Interviewer: What surface of the target does the binder cover?

Designer: A mostly helical face of a YmgB/AriR family biofilm development regulator from Erwiniaceae, plus adjoining loops. It mixes aliphatic side chains with charged and polar ones. All structures and binding effects here come from computer modelling rather than measurement.

Interviewer: The target sequence is: MPQTRVGPALQNYLDSPDEQYATEAAIIGSIVRKLVATTGHVNNRAIILALVNELESKNNPIHQDVLRNCLQIVVGHTPDENN

The starting antibody Fv is: VH: EVQLQESGPGLVKPGGSLSLSCAASGFTFSDHDMSWVRQTPERGLEWVAYIRRTGRTYYAPSTVKGRFTVSRDNAKNTLYLQMNSLTSEDTAVYYCAAESPKAPGRLAYWGQGTLVTVSS VL: DIQMTQSPASLSASVGDRVTITCRASENIILLLAWYQQKPGKSPKLLVYNEDKLEEGVPSRFSGSGSGTDFSLTISSLQPEDFATYYCQHGLFDNITFGSGTKLEIK

Predicted complex (target, then binder):
């Protein structure tokens, strides 16, 4: 079973996402799987970077809104434990 | 030419209410998320409110909690800020600002600002 | 809640000087840091975003650097039009925070 280094708060959300954000949860899950497949591991920082880079390439307003929702979900479920 | 122009009255007594508006031109307003940011000499720049192009809103929790409402009318290219229960701490220059659609956290366009004075 | 502390609060310098202004975050921050310039009586103007990306039309003498908690804006050769107040900014959507500001004055 592959282990991710996705933060516990984000992982809990992705395991049972709000119905209204099912598309966003699927996109975040796809990024996680891609990062694991290409680098062997993942963390919330890598997910945020991938979302920012993907957003810079999108011109469609609907795609941009979905990617911005993804960012809000990941950032909002990234606990601040460095203090 | 991109322009954001704040308008609204400048003077109100404590406990009063005030509405600000911000008219946009020279870009596709409906594609941009929008912010209100205020400024005083003592506190510098302070984020007040954010509204997504879809209408979802966010507020700075300790300074505006329950007192301010941001809204937008995409058909009129106009951003609004309703301010209630004002105190002297709300005296500031208020700016509207637009975020680039491709770069979150990047406030690329700013208005000229409008002074709000809350004084007896 | 992340606080952004800028240093110095005020700085005097001469045309031609190399100037570095710093911004320190109370916690590690990820990617979303911007720098703004504000001249007296004017609104803020974006200079740098995503830590080190120069906004279109901004002179190349401006550069951003740093990571984690420590970030800098450098002006490599100060010009007369660069005397202003500079702000860093972190966050997006629902958590936007500005630094305290650094006023750059003519010596």
């Amino acid at each position: 079973m592959p282990q991710t280094r996705v933060g516990p708060a984000l992982q809990n959300y992705l395991d049972s996402p709000d119905e209204q954000y099912a598309t966003e949860a699927a996109i975040i899950g796809s990024i996680v799987r891609k990062l694991v497949a290409t680098t062997g591991h993942v963390n919330n920082r890598a997910i945020i970077l991938a979302l920012v880079n993907e957003l810079e390439s999108k011109n469609n307003p609907i795609h941009q809104d979905v990617l911005r929702n993804c960012l809000q979900i990941v950032v909002g479920h990234t606990p601040d434990e460095n203090n | 030419e991109v322009q954001l122009q704040e308008s609204g009255p400048g003077l109100v007594k404590p406990g009063g209410s005030l509405s600000l508006s911000c008219a946009a031109s020279g870009f596709t307003f409906s594609d941009h998320d929008m912010s209100w940011v205020r400024q005083t000499p003592e506190r510098g720049l302070e984020w007040v409110a954010y509204i997504r192009r879809t209408g979802r809103t966010y507020y700075a929790p300790s300074t505006v909690k329950g007192r301010f409402t941001v809204s937008r009318d995409n058909a009129k290219n106009t951003l609004y800020l309703q301010m209630n229960s004002l105190t002297s701490e709300d005296t500031a220059v208020y700016y509207c600002a637009a975020e680039s659609p491709k770069a979150p956290g990047r406030l690329a366009y700013w208005g000229q600002g409008t002074l709000v004075t809350v004084s007896s | 809640d992340i606080q952004m502390t800028q240093s110095p609060a005020s700085l005097s310098a001469s045309v031609g000087d190399r100037v570095t202004i710093t911004c320190r975050a109370s916690e590690n921050i990820i990617l979303l840091l911007a720098w703004y310039q504000q001249k007296p009586g004017k609104s803020p103007k974006l200079l740098v975003y995503n830590e080190d990306k120069l906004e279109e039309g901004v002179p190349s003498r401006f550069s951003g650097s740093g990571s984690g908690t420590d970030f800098s804006l450098t002006i490599s050769s100060l010009q007369p039009e660069d005397f202003a107040t500079y702000y860093c900014q972190h966050g997006l959507f629902d958590n936007i925070t500005f630094g305290s500001g650094t006023k750059l004055e003519i010596k």

How are residues named?

Designer: H: and L: mark the binder's heavy and light chains, and target residues have no prefix. Numbering is sequential along each chain. Each mutant is built on and compared with the template, the best design so far.

Interviewer: What does H:R56→S/L:L31→V do?

Designer: H:R56 hydrogen-bonds to Y21, and L:L31 rests against L49. The predicted effect is positive, and this becomes the template. The serine has no stable contact, while the valine meets V75. H:R53 loses its bond to Q64, and L:F93 its packing against R68. Smaller side chains may let the binder settle differently, but neither substitution can be credited alone.

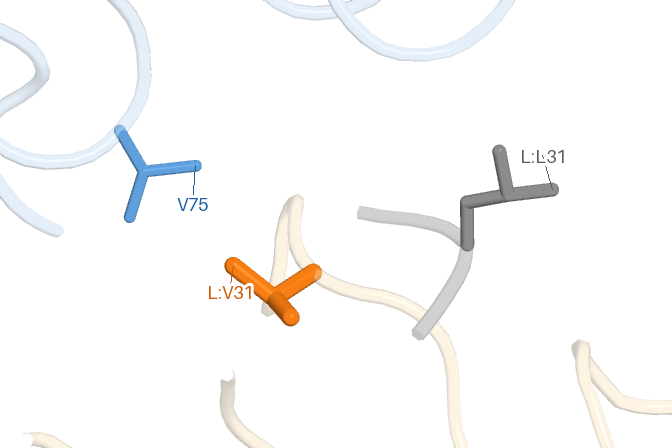
L:L31→V near V75, with the old binder laid onto the new pose, the old side chain gray, the new orange and target residues blue. Dashes in these pictures mark polar contacts in a single prediction; some don't hold up in repeat predictions, and the text doesn't count them.

Interviewer: And H:P101→Y/L:V31→F/L:N50→I?

Designer: The H:P101 backbone hydrogen-bonds to R68, L:V31 touches V75, and L:N50 bonds to E56. The predicted effect is strongly negative, with no reliable pose. Two added rings may crowd the interface, and isoleucine cannot replace asparagine's hydrogen bond.

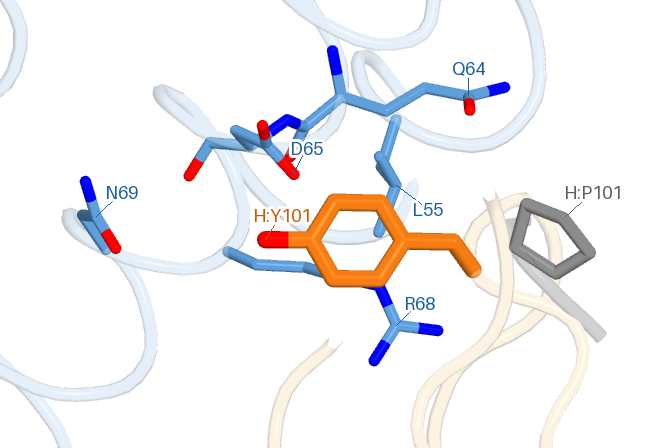
H:P101→Y, laid onto the template's pose, with L55, D65 and R68.

Interviewer: What about H:R52→H/L:L32→G?

Designer: H:R52 hydrogen-bonds to N69, Q72 and the D65 backbone, while L:L32 lies against V52. The pair has a large negative predicted effect, and its placement is uncertain. Histidine probably lacks the reach to span those partners, and glycine offers V52 no side chain.

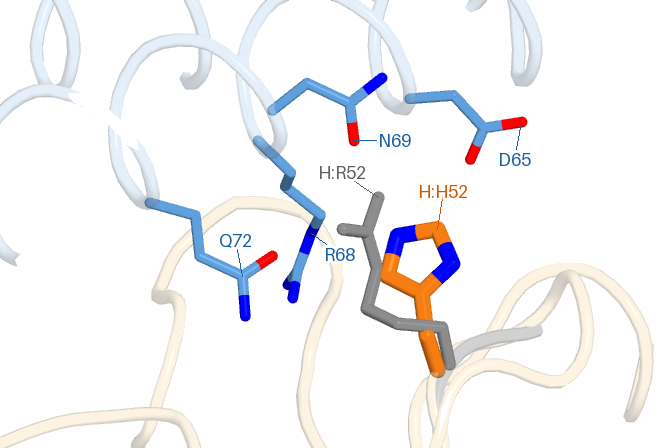
H:R52→H on the template's pose, with D65, N69 and Q72.

Interviewer: How does L:I30→V fare?

Designer: The isoleucine sits against R45, T78 and E81. The predicted effect is about neutral, so the template stays. Valine trades that packing for a backbone hydrogen bond to R45, suggesting some tolerance here.

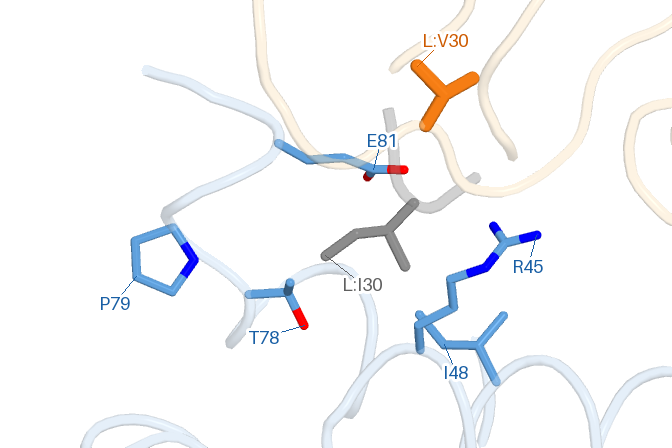
L:I30→V among R45, I48, T78 and E81.

Interviewer: And L:F93→M?

Designer: The ring contacts L71 and Q72. Replacing it is strongly negative in the prediction, and no dependable pose emerges. Flexible methionine may fill this spot less well in the present template.

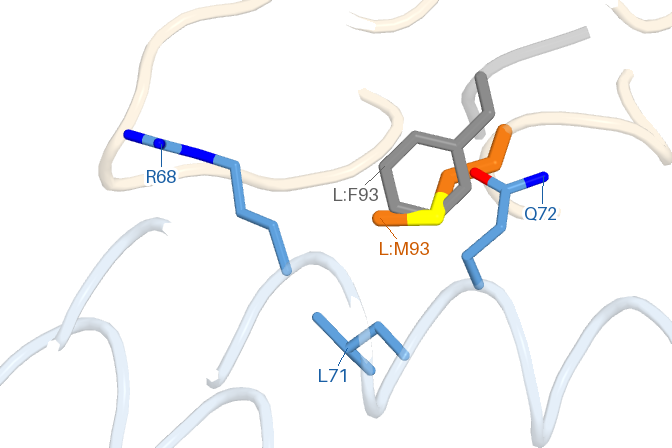
L:F93→M beside R68, L71 and Q72.

Interviewer: What happens with H:R52→L/L:N28→G?

Designer: H:R52 links D65, N69 and Q72, whereas L:N28 only grazes E81 and N83. The predicted effect is sharply negative, leaving the pose unresolved. Leucine's side chain cannot hydrogen-bond, a plausible cause, though glycine may also loosen its loop.

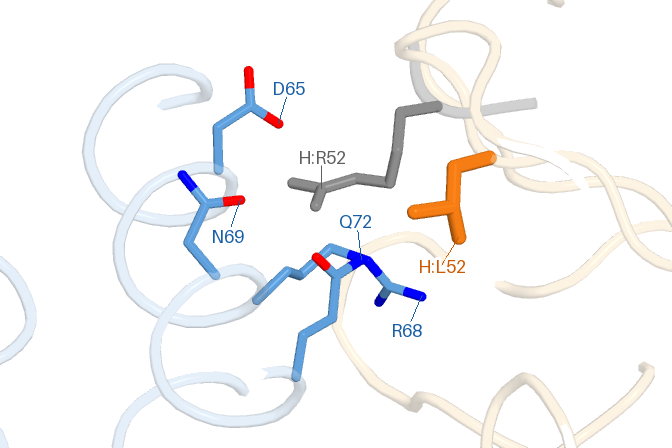
H:R52→L with D65, R68, N69 and Q72.

Interviewer: What of H:A103→S?

Designer: This CDR-H3 alanine just brushes R68. The predicted effect is positive, and serine joins the template. It lightly touches L55, E56 and R68. Elsewhere, H:R53 gains packing against P61 and L:F93 against R68, while H:Y58 loses its bond to Q72. Serine's own contacts don't explain the gain, which may reflect a small shift in fit.

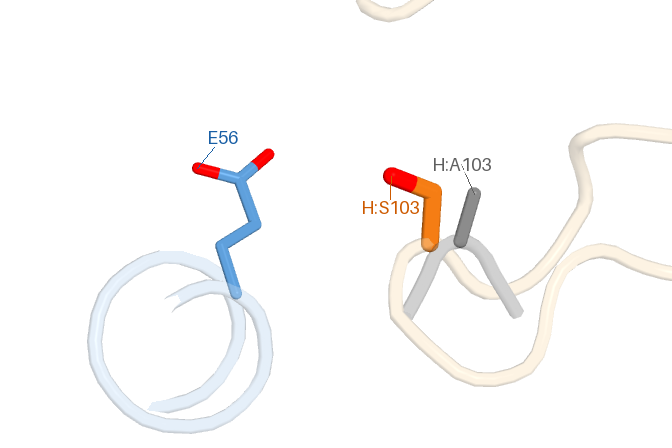
H:A103→S near E56.

Interviewer: And H:D33→A/L:L32→D?

Designer: H:D33 forms a salt bridge with R68, and L:L32 covers V52. Here the predicted effect is heavily negative, without a trustworthy pose. Removing a charge beside R68 and adding one beside nonpolar V52 could both be costly.

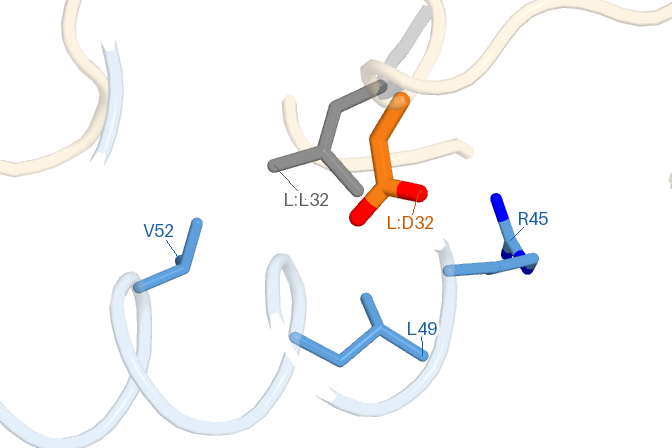
L:L32→D on the template's pose, with R45, L49 and V52.

Interviewer: How about H:R52→Q/H:K102→R?

Designer: H:R52 still bonds to D65, N69 and Q72. H:K102 lies against E56 and bonds to its backbone and to N59. The predicted effect is strongly negative. H:R102 keeps the lysine's contacts, but H:Q52 bonds only to Q72. H:S100 also loses its backbone bond to R68, although H:R53 gains a bond to the P61 backbone. The shorter glutamine looks the likelier cause, but it isn't tested alone.

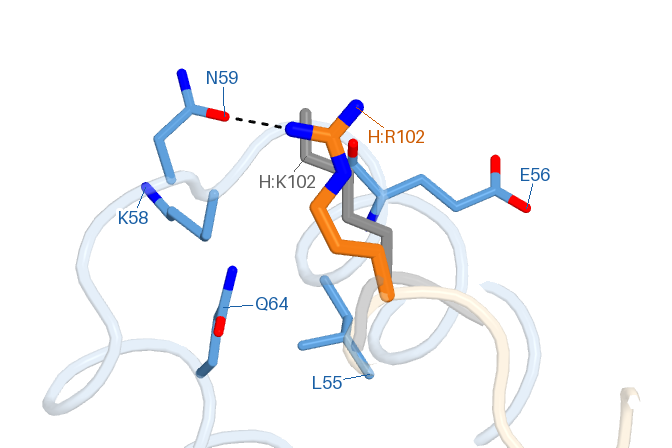
H:K102→R with E56, K58 and N59.

Interviewer: What does L:F93→I give?

Designer: The phenylalanine now nestles against R68, L71 and Q72. Isoleucine has a large negative predicted effect and yields no convincing pose. Its branched shape may fit poorly, so hydrophobicity alone seems insufficient.

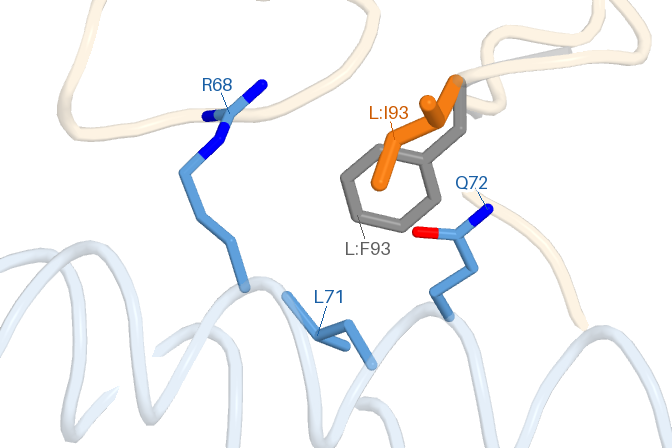
L:F93→I beside R68, L71 and Q72.

Interviewer: And H:R52→M/H:E99→D?

Designer: H:R52 holds the same hydrogen bonds, and H:E99 is salt-bridged to R68. The prediction is markedly negative, with no settled pose. Methionine has length without arginine's donors, and aspartate keeps the charge but may fall short of R68.

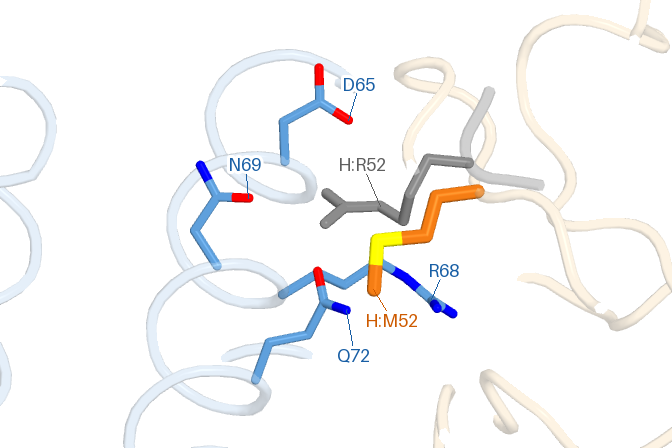
H:R52→M on the template's pose, with D65, N69 and Q72.

Interviewer: What about H:Y58→T/H:E99→H/L:F93→Y?

Designer: H:Y58 skims Q72, H:E99 pairs with R68, and L:F93 contacts R68, L71 and Q72. Together they have a strongly negative predicted effect, and the new contacts are uncertain. Histidine probably forfeits the salt bridge, while the added hydroxyl at L:93 may be hard to accommodate.

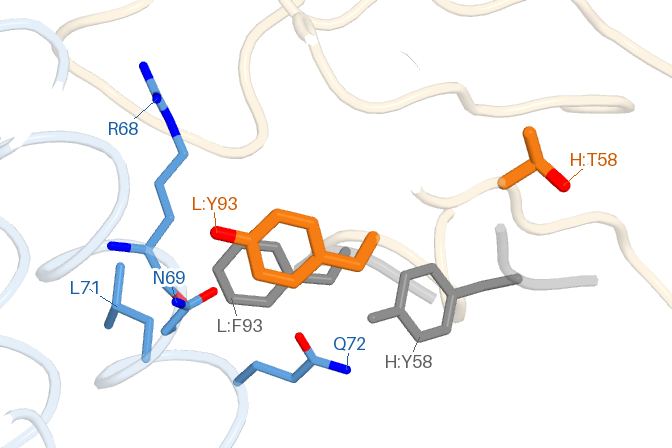
L:F93→Y and H:Y58→T with R68, N69, L71 and Q72.

Interviewer: And H:Y50→W/H:E99→I?

Designer: Both original residues face R68, the tyrosine marginally and the glutamate through its salt bridge. The predicted effect is severely negative, with no credible pose. R68 would lose a charge partner, and tryptophan might crowd it.

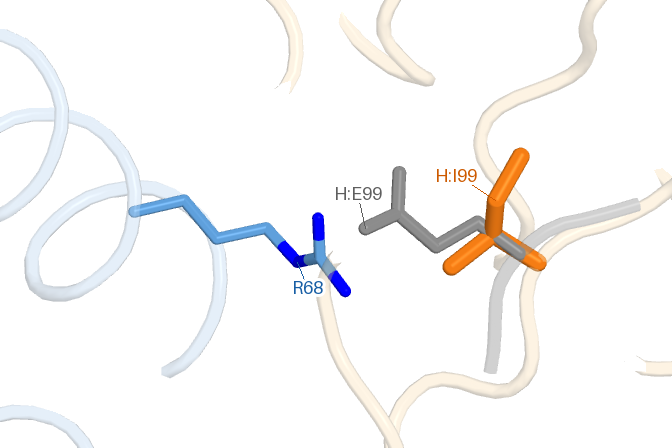
H:E99→I on the template's pose, beside R68.

Interviewer: How does H:D31→Y/L:E51→A/L:F93→M fare?

Designer: H:D31 hardly reaches P61, L:E51 forms a salt bridge with R45, and L:F93 touches R68, L71 and Q72. The predicted effect is positive, making this the template. Tyrosine packs against P61, alanine gives up the bridge, and methionine lies along R68 and Q72. H:Y58 regains its Q72 bond, H:K102 bonds to the K58 backbone, and L:N28 meets R45, while L:I30 leaves T78.

A ring against proline plausibly helps, but no substitution is isolated. Since L:F93→M alone is strongly negative on an earlier template, its effect seems to depend on context.

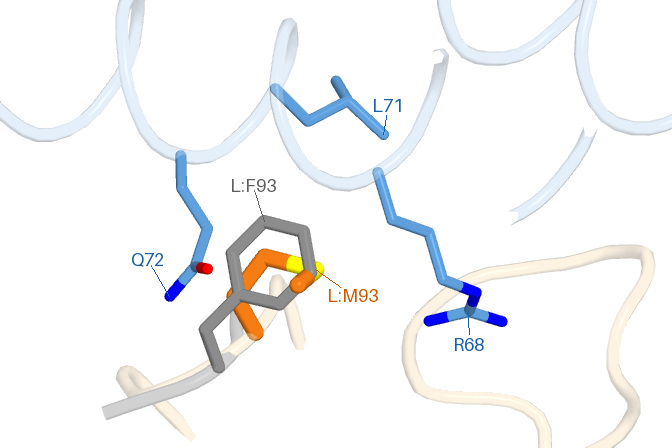
L:F93→M with R68, L71 and Q72.

Interviewer: And H:R52→T/H:E99→V/H:S103→K?

Designer: H:R52 bonds to N69 and the D65 backbone, H:E99 pairs with R68, and H:S103 grazes L55, E56 and R68. The predicted effect is strongly negative, and the pose is unreliable. The short replacements probably lose those polar links, and lysine may repel R68.

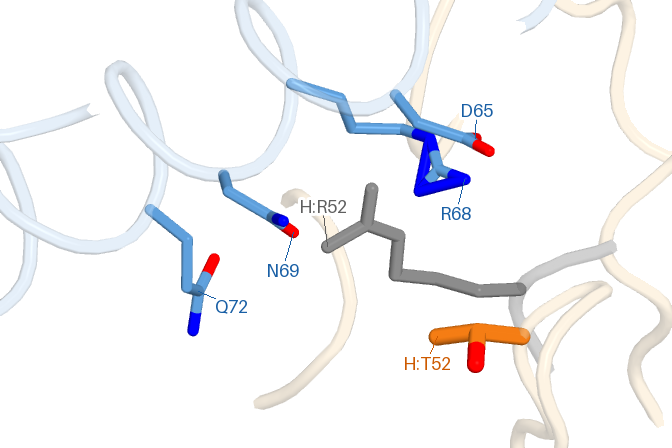
H:R52→T with D65, R68, N69 and Q72.

Interviewer: Which design comes out best?

Designer: The one carrying H:D31→Y/H:R56→S/H:A103→S/L:L31→V/L:E51→A/L:F93→M. Its predicted binding is far better than the starting design's, and its interface is modelled with confidence.

Its sequence is: VH: EVQLQESGPGLVKPGGSLSLSCAASGFTFSYHDMSWVRQTPERGLEWVAYIRRTGSTYYAPSTVKGRFTVSRDNAKNTLYLQMNSLTSEDTAVYYCAAESPKSPGRLAYWGQGTLVTVSS VL: DIQMTQSPASLSASVGDRVTITCRASENIIVLLAWYQQKPGKSPKLLVYNADKLEEGVPSRFSGSGSGTDFSLTISSLQPEDFATYYCQHGLMDNITFGSGTKLEIK

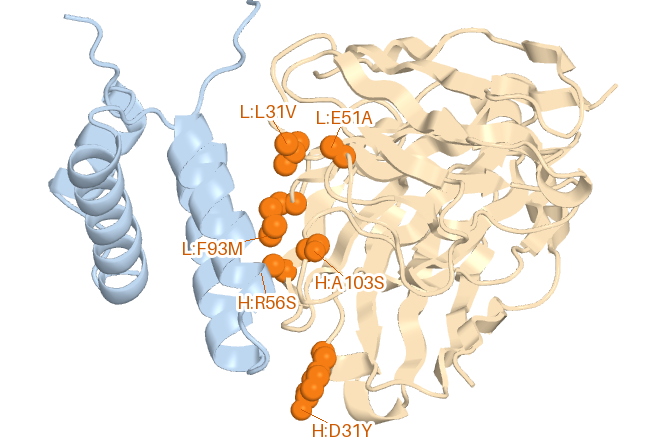
The whole final complex, with the target pale blue, the binder pale orange and side chains that differ from the start as orange spheres.

Interviewer: So what does this target want from a binder?

Designer: The predictions favor surrounding R68 with the acids H:D33 and H:E99 and the backbones of H:S100 and H:P101. They favor arginine at H:52, a long donor reaching D65 and N69. Every mutant altering H:D33, H:R52 or H:E99 fares far worse, though always with other substitutions present. Nearby, H:R53 pairs with D65, and H:K102 bonds to E56, K58 and N59.

Nonpolar packing borders that polar core, with H:Y31 on P61, H:P104 on L55, L:I30 on I48 and L49, L:L32 on V52, and L:L92 on L71 and V75. L:93 suits phenylalanine or, in the final context, methionine. The predictions argue against shortening or neutralizing the core's charged side chains, putting glycine or an acid against V52, and placing isoleucine at L:93.